The starting design is a 120-residue nanobody, modelled against the helix-turn-helix region of DnaA from Pedobacter. Its effects on binding, like every structure described here, come from computation and have not been measured.

Target: MKNIKEYKSIKTYTADLQLSRLELITDFVVYEYKIDRAELFSRTRKRVISEARRKIAFLGRMFYNISGDIIAKYLHVNNEWICQLIYTAWDYVSVDKEYYEEIQKLMVKLQMYHNVTLKPLI

Starting nanobody: EVQLVESGGGLVQAGGSLRLSCAASGFSLSTAATYWYRQAPGKEREWVAAISRGGRLGYADSVKGRFTISRDNSKNTVYLQMNSLKPEDTAVYYCNVIELTSSFILNDYWGQGTQVTVSS

Computed backbone of the complex, before any changes:
Amino acid sequence: MKNIKEYKSIKTYTADLQLSRLELITDFVVYEYKIDRAELFSRTRKRVISEARRKIAFLGRMFYNISGDIIAKYLHVNNEWICQLIYTAWDYVSVDKEYYEEIQKLMVKLQMYHNVTLKPLI
Amino acid sequence: EVQLVESGGGLVQAGGSLRLSCAASGFSLSTAATYWYRQAPGKEREWVAAISRGGRLGYADSVKGRFTISRDNSKNTVYLQMNSLKPEDTAVYYCNVIELTSSFILNDYWGQGTQVTVSS
Repeated sequence: MKNIKEYKSIKTYTADLQLSRLELITDFVVYEYKIDRAELFSRTRKRVISEARRKIAFLGRMFYNISGDIIAKYLHVNNEWICQLIYTAWDYVSVDKEYYEEIQKLMVKLQMYHNVTLKPLI
Repeated sequence: EVQLVESGGGLVQAGGSLRLSCAASGFSLSTAATYWYRQAPGKEREWVAAISRGGRLGYADSVKGRFTISRDNSKNTVYLQMNSLKPEDTAVYYCNVIELTSSFILNDYWGQGTQVTVSS
């Protein structure tokens, strides 16, 4: 059986790569904040879950440059909501020291995973 | 072209007040986070205050209760009201603006600074 990967390489690999990056962020967030992974994709409005979705959306957009529509599909939310999540995270990161440190901790974990160094957000 | 122009610095006695301004042109401050930093001679630059894109405020502990940051979007200007000034507040004050574009690109701008001198 031939390797199907070669036929799907450009479009599928791009989508597969972005999904695996969102899954990586999700793994770090789930572990760090001790949350139920399934609730991230549910309709729950629990604060801890809403905050986790916001961090996933923000890191997906700002660390990996993943488009908002891909993140919206991943989290099962509409595109307008994703923009609100990213801007809300940006507002917190801009002025809240504790929130900034939480995001930087997650970014450091991502940088170590990829063996890269990126500019601080602020 | 993008410009940030700080103004309002000067010499003031301890206990006095100054109001710094950071006027932006070439982009809207309503899409940006704006920061005030200061640097005293021989010291590292330190963060003083911030106003987020959405209007959230942040302050360093050393200035809390004495300094107030605000934004007037109609004038595309951010202010730092500095009350109860101390000699330790003597520094060059810098405006820093980080714009988050509609394409989610971060653009980082700095002003050239304004001197604040607080005499005892």

Numbering runs sequentially along each chain and follows no antibody scheme. The nanobody sits against a largely helical surface. In CDR2, S52, R53, G54 and R56 gather around target D91, with the arginines also reaching target Y87, W90, Y92 and V95. In CDR3, I98, L100, F104 and L106 cover a patch formed by target R61, M62, I86, Y87 and W90, while the backbone of S103 hydrogen-bonds to target R61.

Variant 1. What does Y35T do? Y35, in the nanobody's CDR1, hydrogen-bonds to the backbone of target S94.

Result: The predicted effect is positive, and Y35T is carried into the running best. Threonine only grazes target S94, and binder R53 loses its salt bridge to target D91. These losses do not explain the gain, though a smaller side chain may let the surfaces settle together more easily.

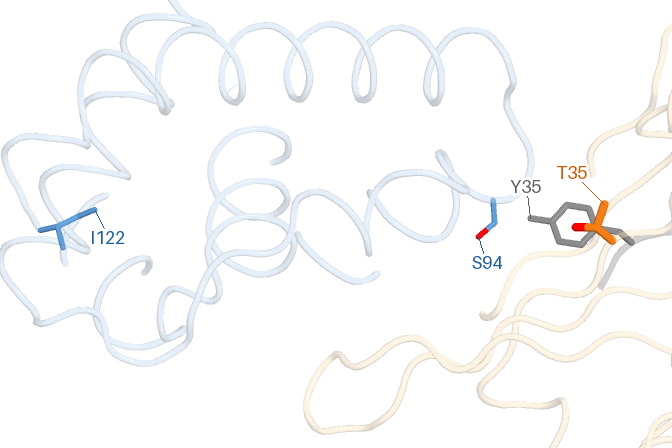
Y35T beside target S94 and I122, with the old side chain gray, the new one orange and target residues blue. Throughout, dashed lines are the polar contacts of just the one model drawn; only those that persist from model to model count as bonds in the text.

Variant 2. How do T35N and R56E fare together? Binder T35 grazes target S94, and R56 in CDR2 lies against target D91 and Y92.

Result: The pair has a strongly negative predicted effect and yields no reliable pose. Putting a glutamate next to target D91 plausibly causes repulsion, although the asparagine may share the blame.

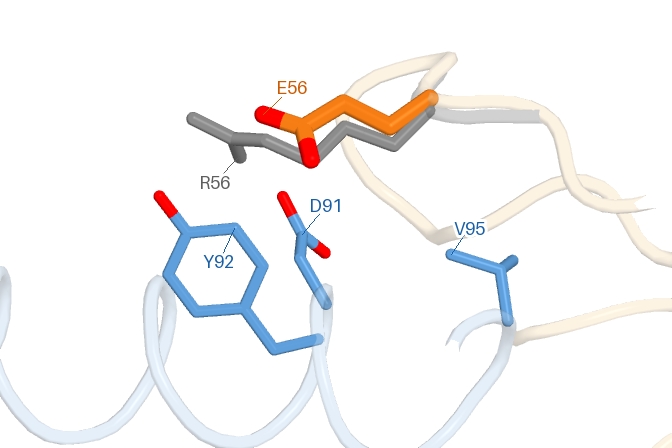
R56E near target D91, Y92 and V95, with the variant laid onto the earlier design's pose.

Variant 3. What follows from G58R with S103D? G58 in CDR2 lightly touches target V95, and S103 in CDR3 bonds through its backbone to target R61.

Result: The predicted effect is negative by a wide margin. Yet R58 lies against target V95 and forms a salt bridge with target D96, binder S52 also reaches that valine, and D103 keeps the backbone bond. The contacts leave the decline unexplained, and show that an added salt bridge need not mean a better design.

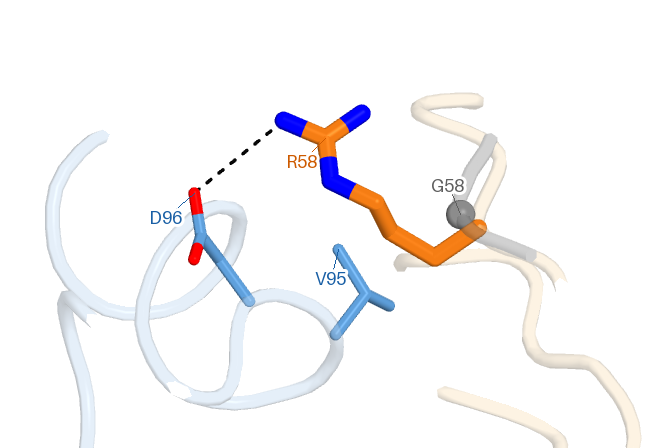
G58R with target V95 and D96.

Variant 4. What about L57M and N107W? Both positions are peripheral: binder L57 brushes target V95, and binder N107 brushes target K5.

Result: Here the predicted effect is negative. M57 stays marginal and W107 finds no lasting partner, although binder L106 picks up target Y7. A large aromatic group with nothing to cover may be a liability, but the two replacements cannot be separated.

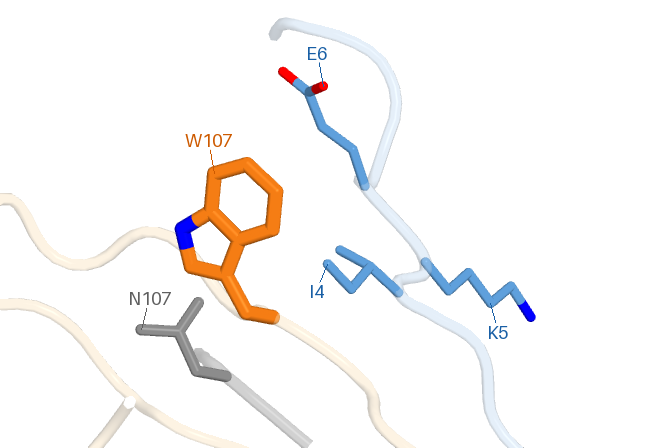
N107W with target I4, K5 and E6.

Variant 5. What happens with L106H? This CDR3 leucine rests on target I4, K5, M62 and W90.

Result: The predicted effect is sharply negative. Histidine touches target W90 and I122 but gives up the other partners. Binder L100 also loses target M62 and binder S103 its bond to target R61, while binder R53 regains its salt bridge. In this loop context, histidine seems to unsettle CDR3 without finding hydrogen bonds to compensate.

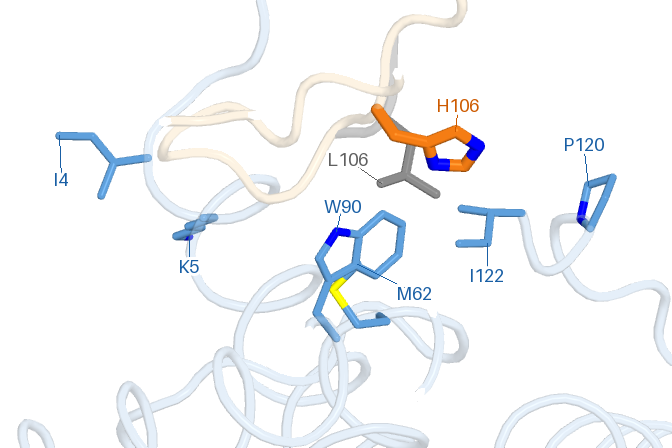
L106H among target I4, K5, M62, W90, P120 and I122.

Variant 6. How does L106H behave alongside D108P? Binder L106 has the contacts just described, and D108, further along CDR3, only skims target K5.

Result: This combination has a strongly positive predicted effect and becomes the running best, which now carries Y35T, L106H and D108P. H106 nestles against target M62, F63, W90 and K119. Its backbone hydrogen-bonds to target K119, and its side chain to the backbone of target P120 and L121.

P108 makes no steady contact, yet it is the only difference from variant 5. Proline restricts the backbone, so it probably holds CDR3 in a shape that lets histidine reach the target's C-terminal loop. Removing the aspartate's charge could also contribute.

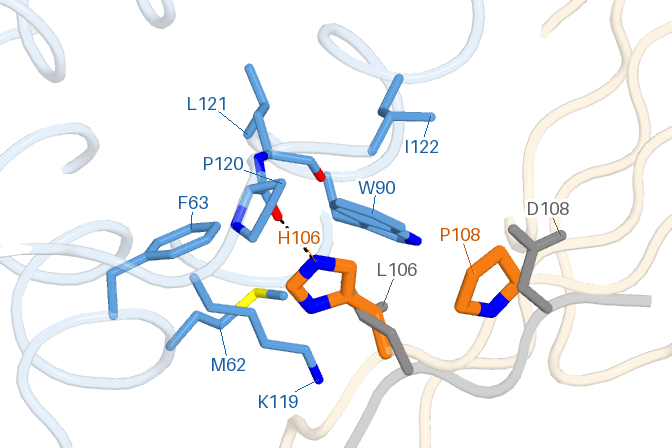
L106H and D108P with target M62, F63, W90, K119, P120, L121 and I122.

Variant 7. What comes of G54E with I105L? The backbone of binder G54 hydrogen-bonds to target D91, while binder I105 has only a glancing contact with target K119.

Result: No dependable pose emerges, and the predicted effect is heavily negative. Glutamate would add bulk and like charge beside target D91, and may distort a turn suited to glycine. That makes it the likelier cause, though neither replacement is tested alone.

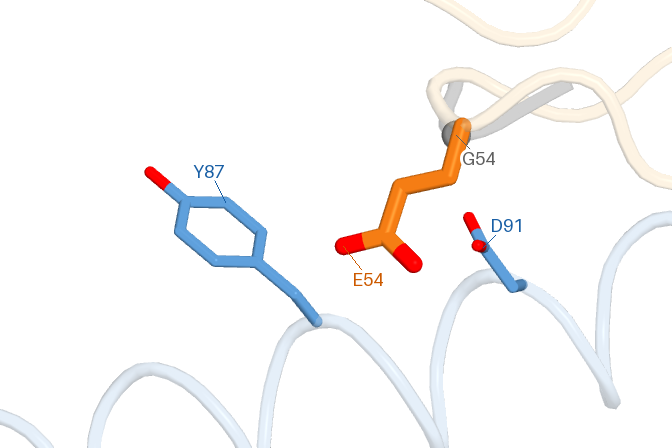
G54E near target Y87 and D91, with the variant laid onto the earlier design's pose.

Variant 8. How do I98W and H106V compare with the running best? Binder I98 sits against target W90 and I122, and binder H106 links the hydrophobic patch to the target's C-terminal loop.

Result: Their predicted effect is strongly negative. Of the old partners, W98 keeps only target I122 and V106 only target W90, although binder F104 gains target M62. Valine cannot make histidine's side-chain hydrogen bonds, and tryptophan may be too large for the isoleucine's space.

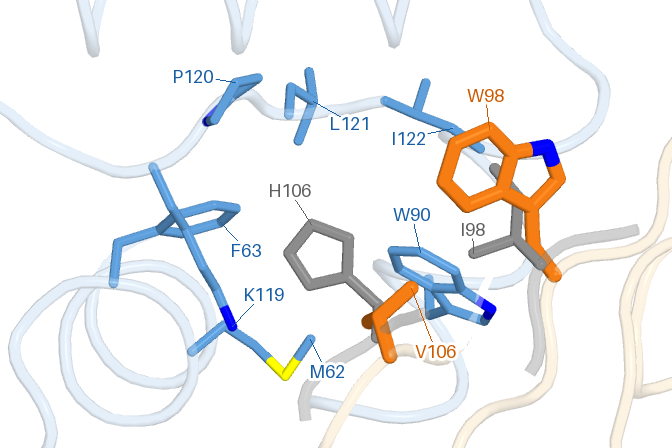
H106V and I98W with target M62, F63, W90, K119, P120, L121 and I122.

Variant 9. What is the effect of L57V with F104D? Binder L57 is just within reach of target V95, whereas binder F104 lies across target R61, C83, I86 and Y87.

Result: A large negative effect is predicted, and the binder cannot be placed with confidence. Aspartate might seem a partner for target R61, but it puts a small charged group on a mostly nonpolar surface. Losing the ring probably matters more than trimming the peripheral leucine.

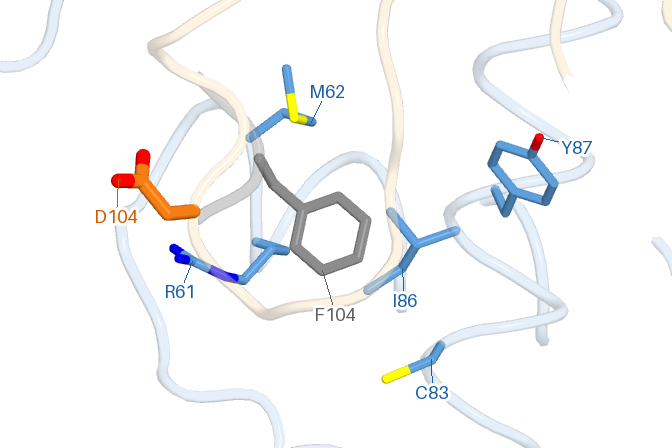
F104D with target R61, M62, C83, I86 and Y87.

Variant 10. What do A50G and I105Y bring? A50 in CDR2 rests on target V95, and I105 in CDR3 skims target K119.

Result: The predicted effect is decidedly negative, a large drop. Y105 meets target K8 and hydrogen-bonds to target K119, binder Y37 reaches target Y100 and I122, and binder W47 bonds to the backbone of target V93. However, G50 hardly touches the target, and binder S52, G54 and R56 each lose an interaction with target D91. The nanobody appears to shift, trading its CDR2 anchor for less useful contacts.

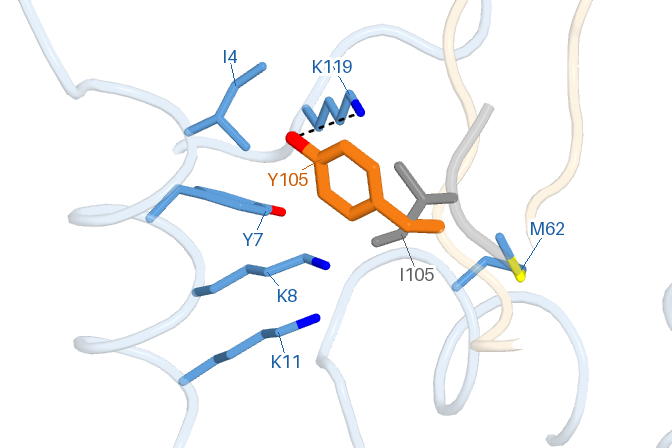
I105Y with target I4, Y7, K8, K11, M62 and K119.

Variant 11. What does L100F do by itself? This CDR3 leucine sits among target M62, Y87 and W90.

Result: The replacement leaves a strongly negative predicted effect and an uncertain pose. Phenylalanine is also hydrophobic, so shape is the likely problem: a wide, rigid ring may not fit where the branched leucine does.

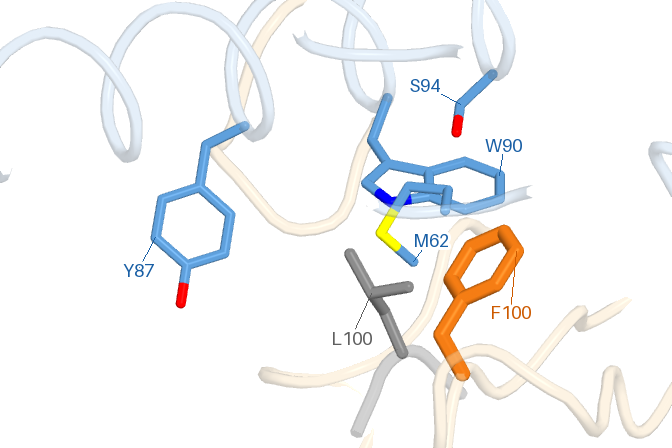
L100F with target M62, Y87, W90 and S94.

Variant 12. How does F104W fare with N107Y? Binder F104 covers target R61, C83, I86 and Y87, and binder N107 now grazes target K119.

Result: In the prediction, the effect is steeply negative. W104 retains the same partners, Y107 has no stable one, and binder H106 loses its backbone bond to target K119. Extra bulk on either side of the histidine may nudge the loop out of position, but which replacement does so is unclear.

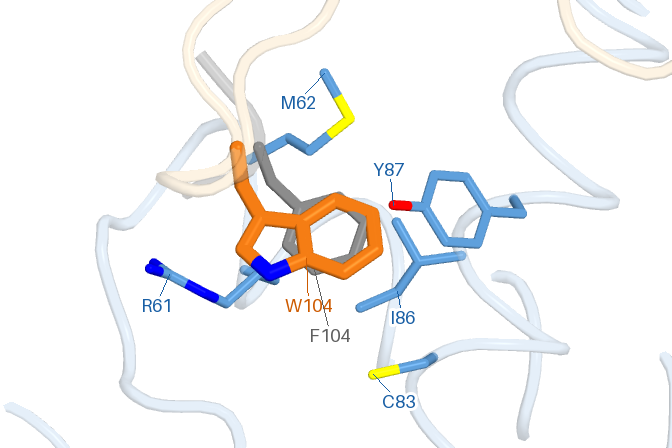
F104W with target R61, M62, C83, I86 and Y87.

Variant 13. What about I98L alone? The binder's isoleucine touches target W90 and I122.

Result: The predicted effect is strongly negative, with no trustworthy arrangement of the complex. Leucine has the same size but branches further from the backbone. Isoleucine's particular shape probably matters, either for the fit against the target or for supporting the base of CDR3.

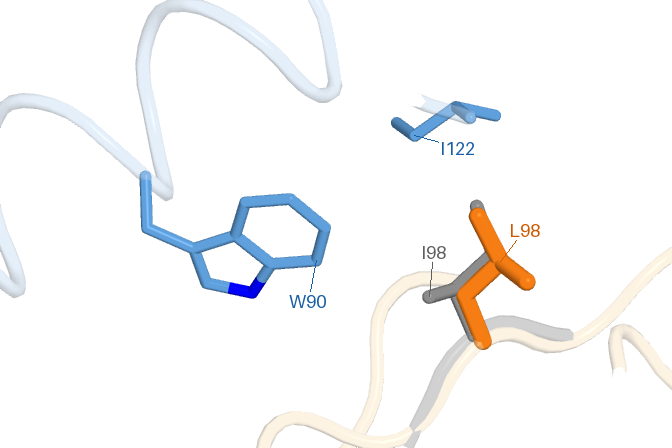
I98L with target W90 and I122.

Variant 14. What happens with F104Y? It adds a hydroxyl to the binder ring that lies on target R61, C83, I86 and Y87.

Result: This gives a large negative predicted effect, and the pose becomes unreliable. The hydroxyl may lack room or a hydrogen-bonding partner. Together with the aspartate and tryptophan variants, this suggests a site closely matched to phenylalanine.

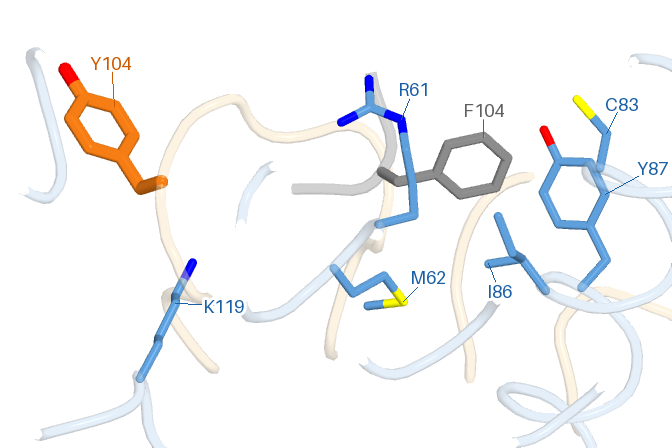
F104Y near target R61, M62, C83, I86, Y87 and K119, with the variant laid onto the earlier design's pose.

Variant 15. What follows from A50E and R53L, both in CDR2? Binder A50 contacts target V95, and binder R53 lies along target Y87.

Result: The predicted effect is severely negative, and no convincing pose is found. Glutamate would press a charge against target V95, near the acidic target residues D91 and D96, while leucine removes a positive charge from the same region. Either could be responsible.

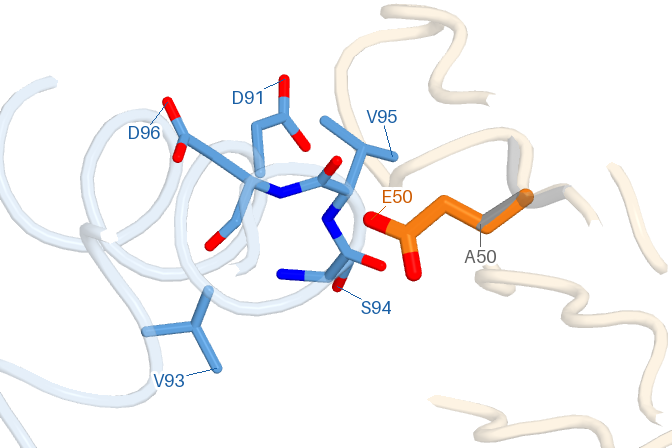
A50E near target D91, V93, S94, V95 and D96, with the variant laid onto the earlier design's pose.

Variant 16. How does R53K fare? It keeps the positive charge on the binder residue that lies along target Y87.

Result: Again the predicted effect is strongly negative and the placement uncertain. Charge alone seems insufficient. Arginine's flat guanidinium group can stack on an aromatic ring, which neither lysine nor the leucine of variant 15 reproduces.

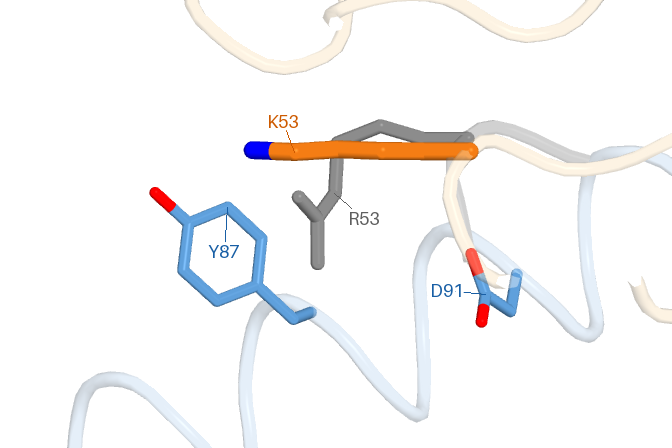
R53K near target Y87 and D91, with the variant laid onto the earlier design's pose.

Variant 17. What do T35Y and H106L do, restoring two starting residues while P108 stays? Binder T35 grazes target S94, and binder H106 contacts target M62, F63, W90 and the C-terminal loop.

Result: A negative effect is predicted. Y35 touches target S94 and bonds to its backbone again, and binder F104 gains target M62, but L106 holds only target M62 and W90. Binder W47 and A50 lose target V95, and binder R56 loses its salt bridge to target D91. Proline apparently does not deliver the whole benefit without the other two replacements, whose shares remain unresolved.

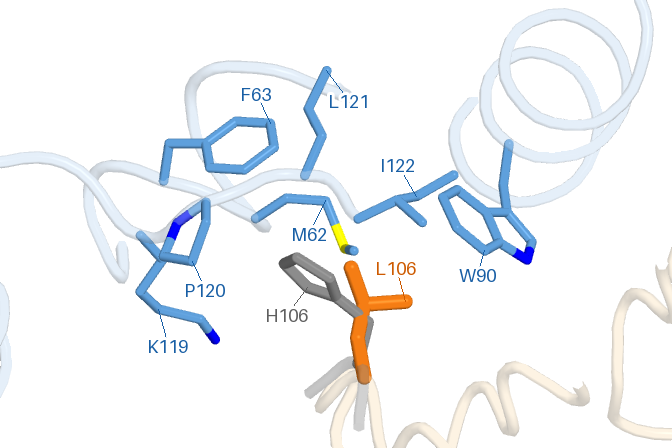
H106L with target M62, F63, W90, K119, P120, L121 and I122.

Variant 18. What does H106F do? It swaps the ring on the binder residue that touches target M62, F63, W90 and K119 and bonds to the backbone of target P120 and L121.

Result: The predicted effect is strongly negative, and the complex has no well-defined pose. Phenylalanine is larger and lacks ring nitrogens. As with valine and leucine, the likely shortcoming is that its side chain cannot hydrogen-bond to the target's backbone.

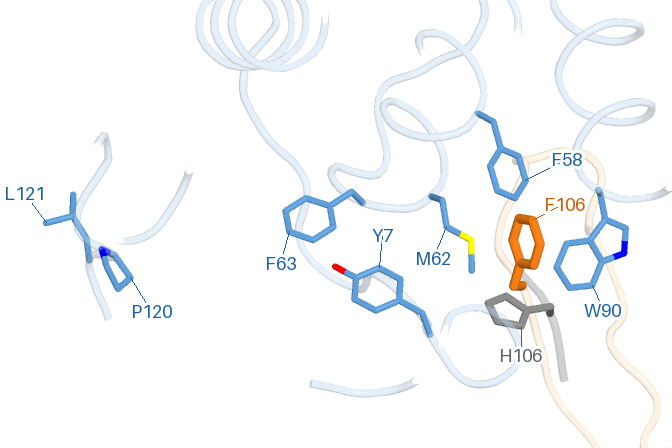
H106F with target Y7, F58, M62, F63, W90, P120 and L121.

The overall best is variant 6, carrying Y35T, L106H and D108P. Its predicted effect relative to the starting design is strongly positive, and its interface is modelled with confidence.

Final nanobody: EVQLVESGGGLVQAGGSLRLSCAASGFSLSTAATTWYRQAPGKEREWVAAISRGGRLGYADSVKGRFTISRDNSKNTVYLQMNSLKPEDTAVYYCNVIELTSSFIHNPYWGQGTQVTVSS

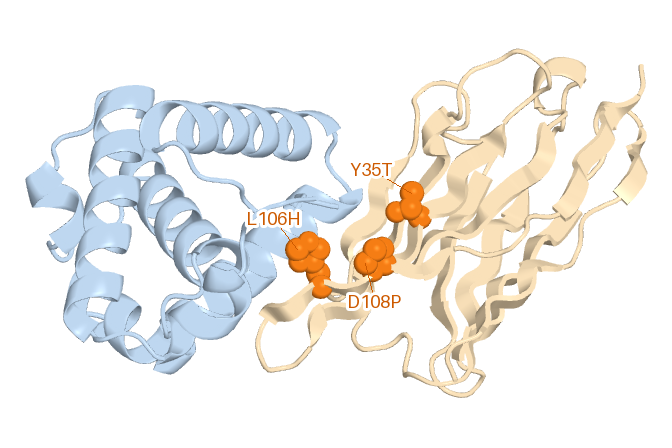
The whole final complex, with the target pale blue, the binder pale orange and the side chains that differ from the start as orange spheres.

Against this target, the predictions favor closely fitted nonpolar side chains in CDR3: isoleucine at binder position 98 against target W90 and I122, leucine at 100 among target M62, Y87 and W90, and phenylalanine at 104 over target R61, C83, I86 and Y87. They favor histidine at binder position 106, bonded to the target's C-terminal loop, provided proline at 108 accompanies it.

In CDR2, they favor keeping binder S52, G54 and R56 around target D91, arginine at 53 on target Y87, and alanine at 50, which joins framework W47 against target V95. At binder position 35, threonine is preferred to tyrosine.

The predictions argue against acidic side chains near target D91, extra bulk at binder position 107 and new peripheral contacts that cost the central ones, though this evidence comes from paired replacements. The single replacements give the clearest warning: at binder positions 53, 98, 100, 104 and 106, even a chemically similar residue is predicted to weaken binding greatly.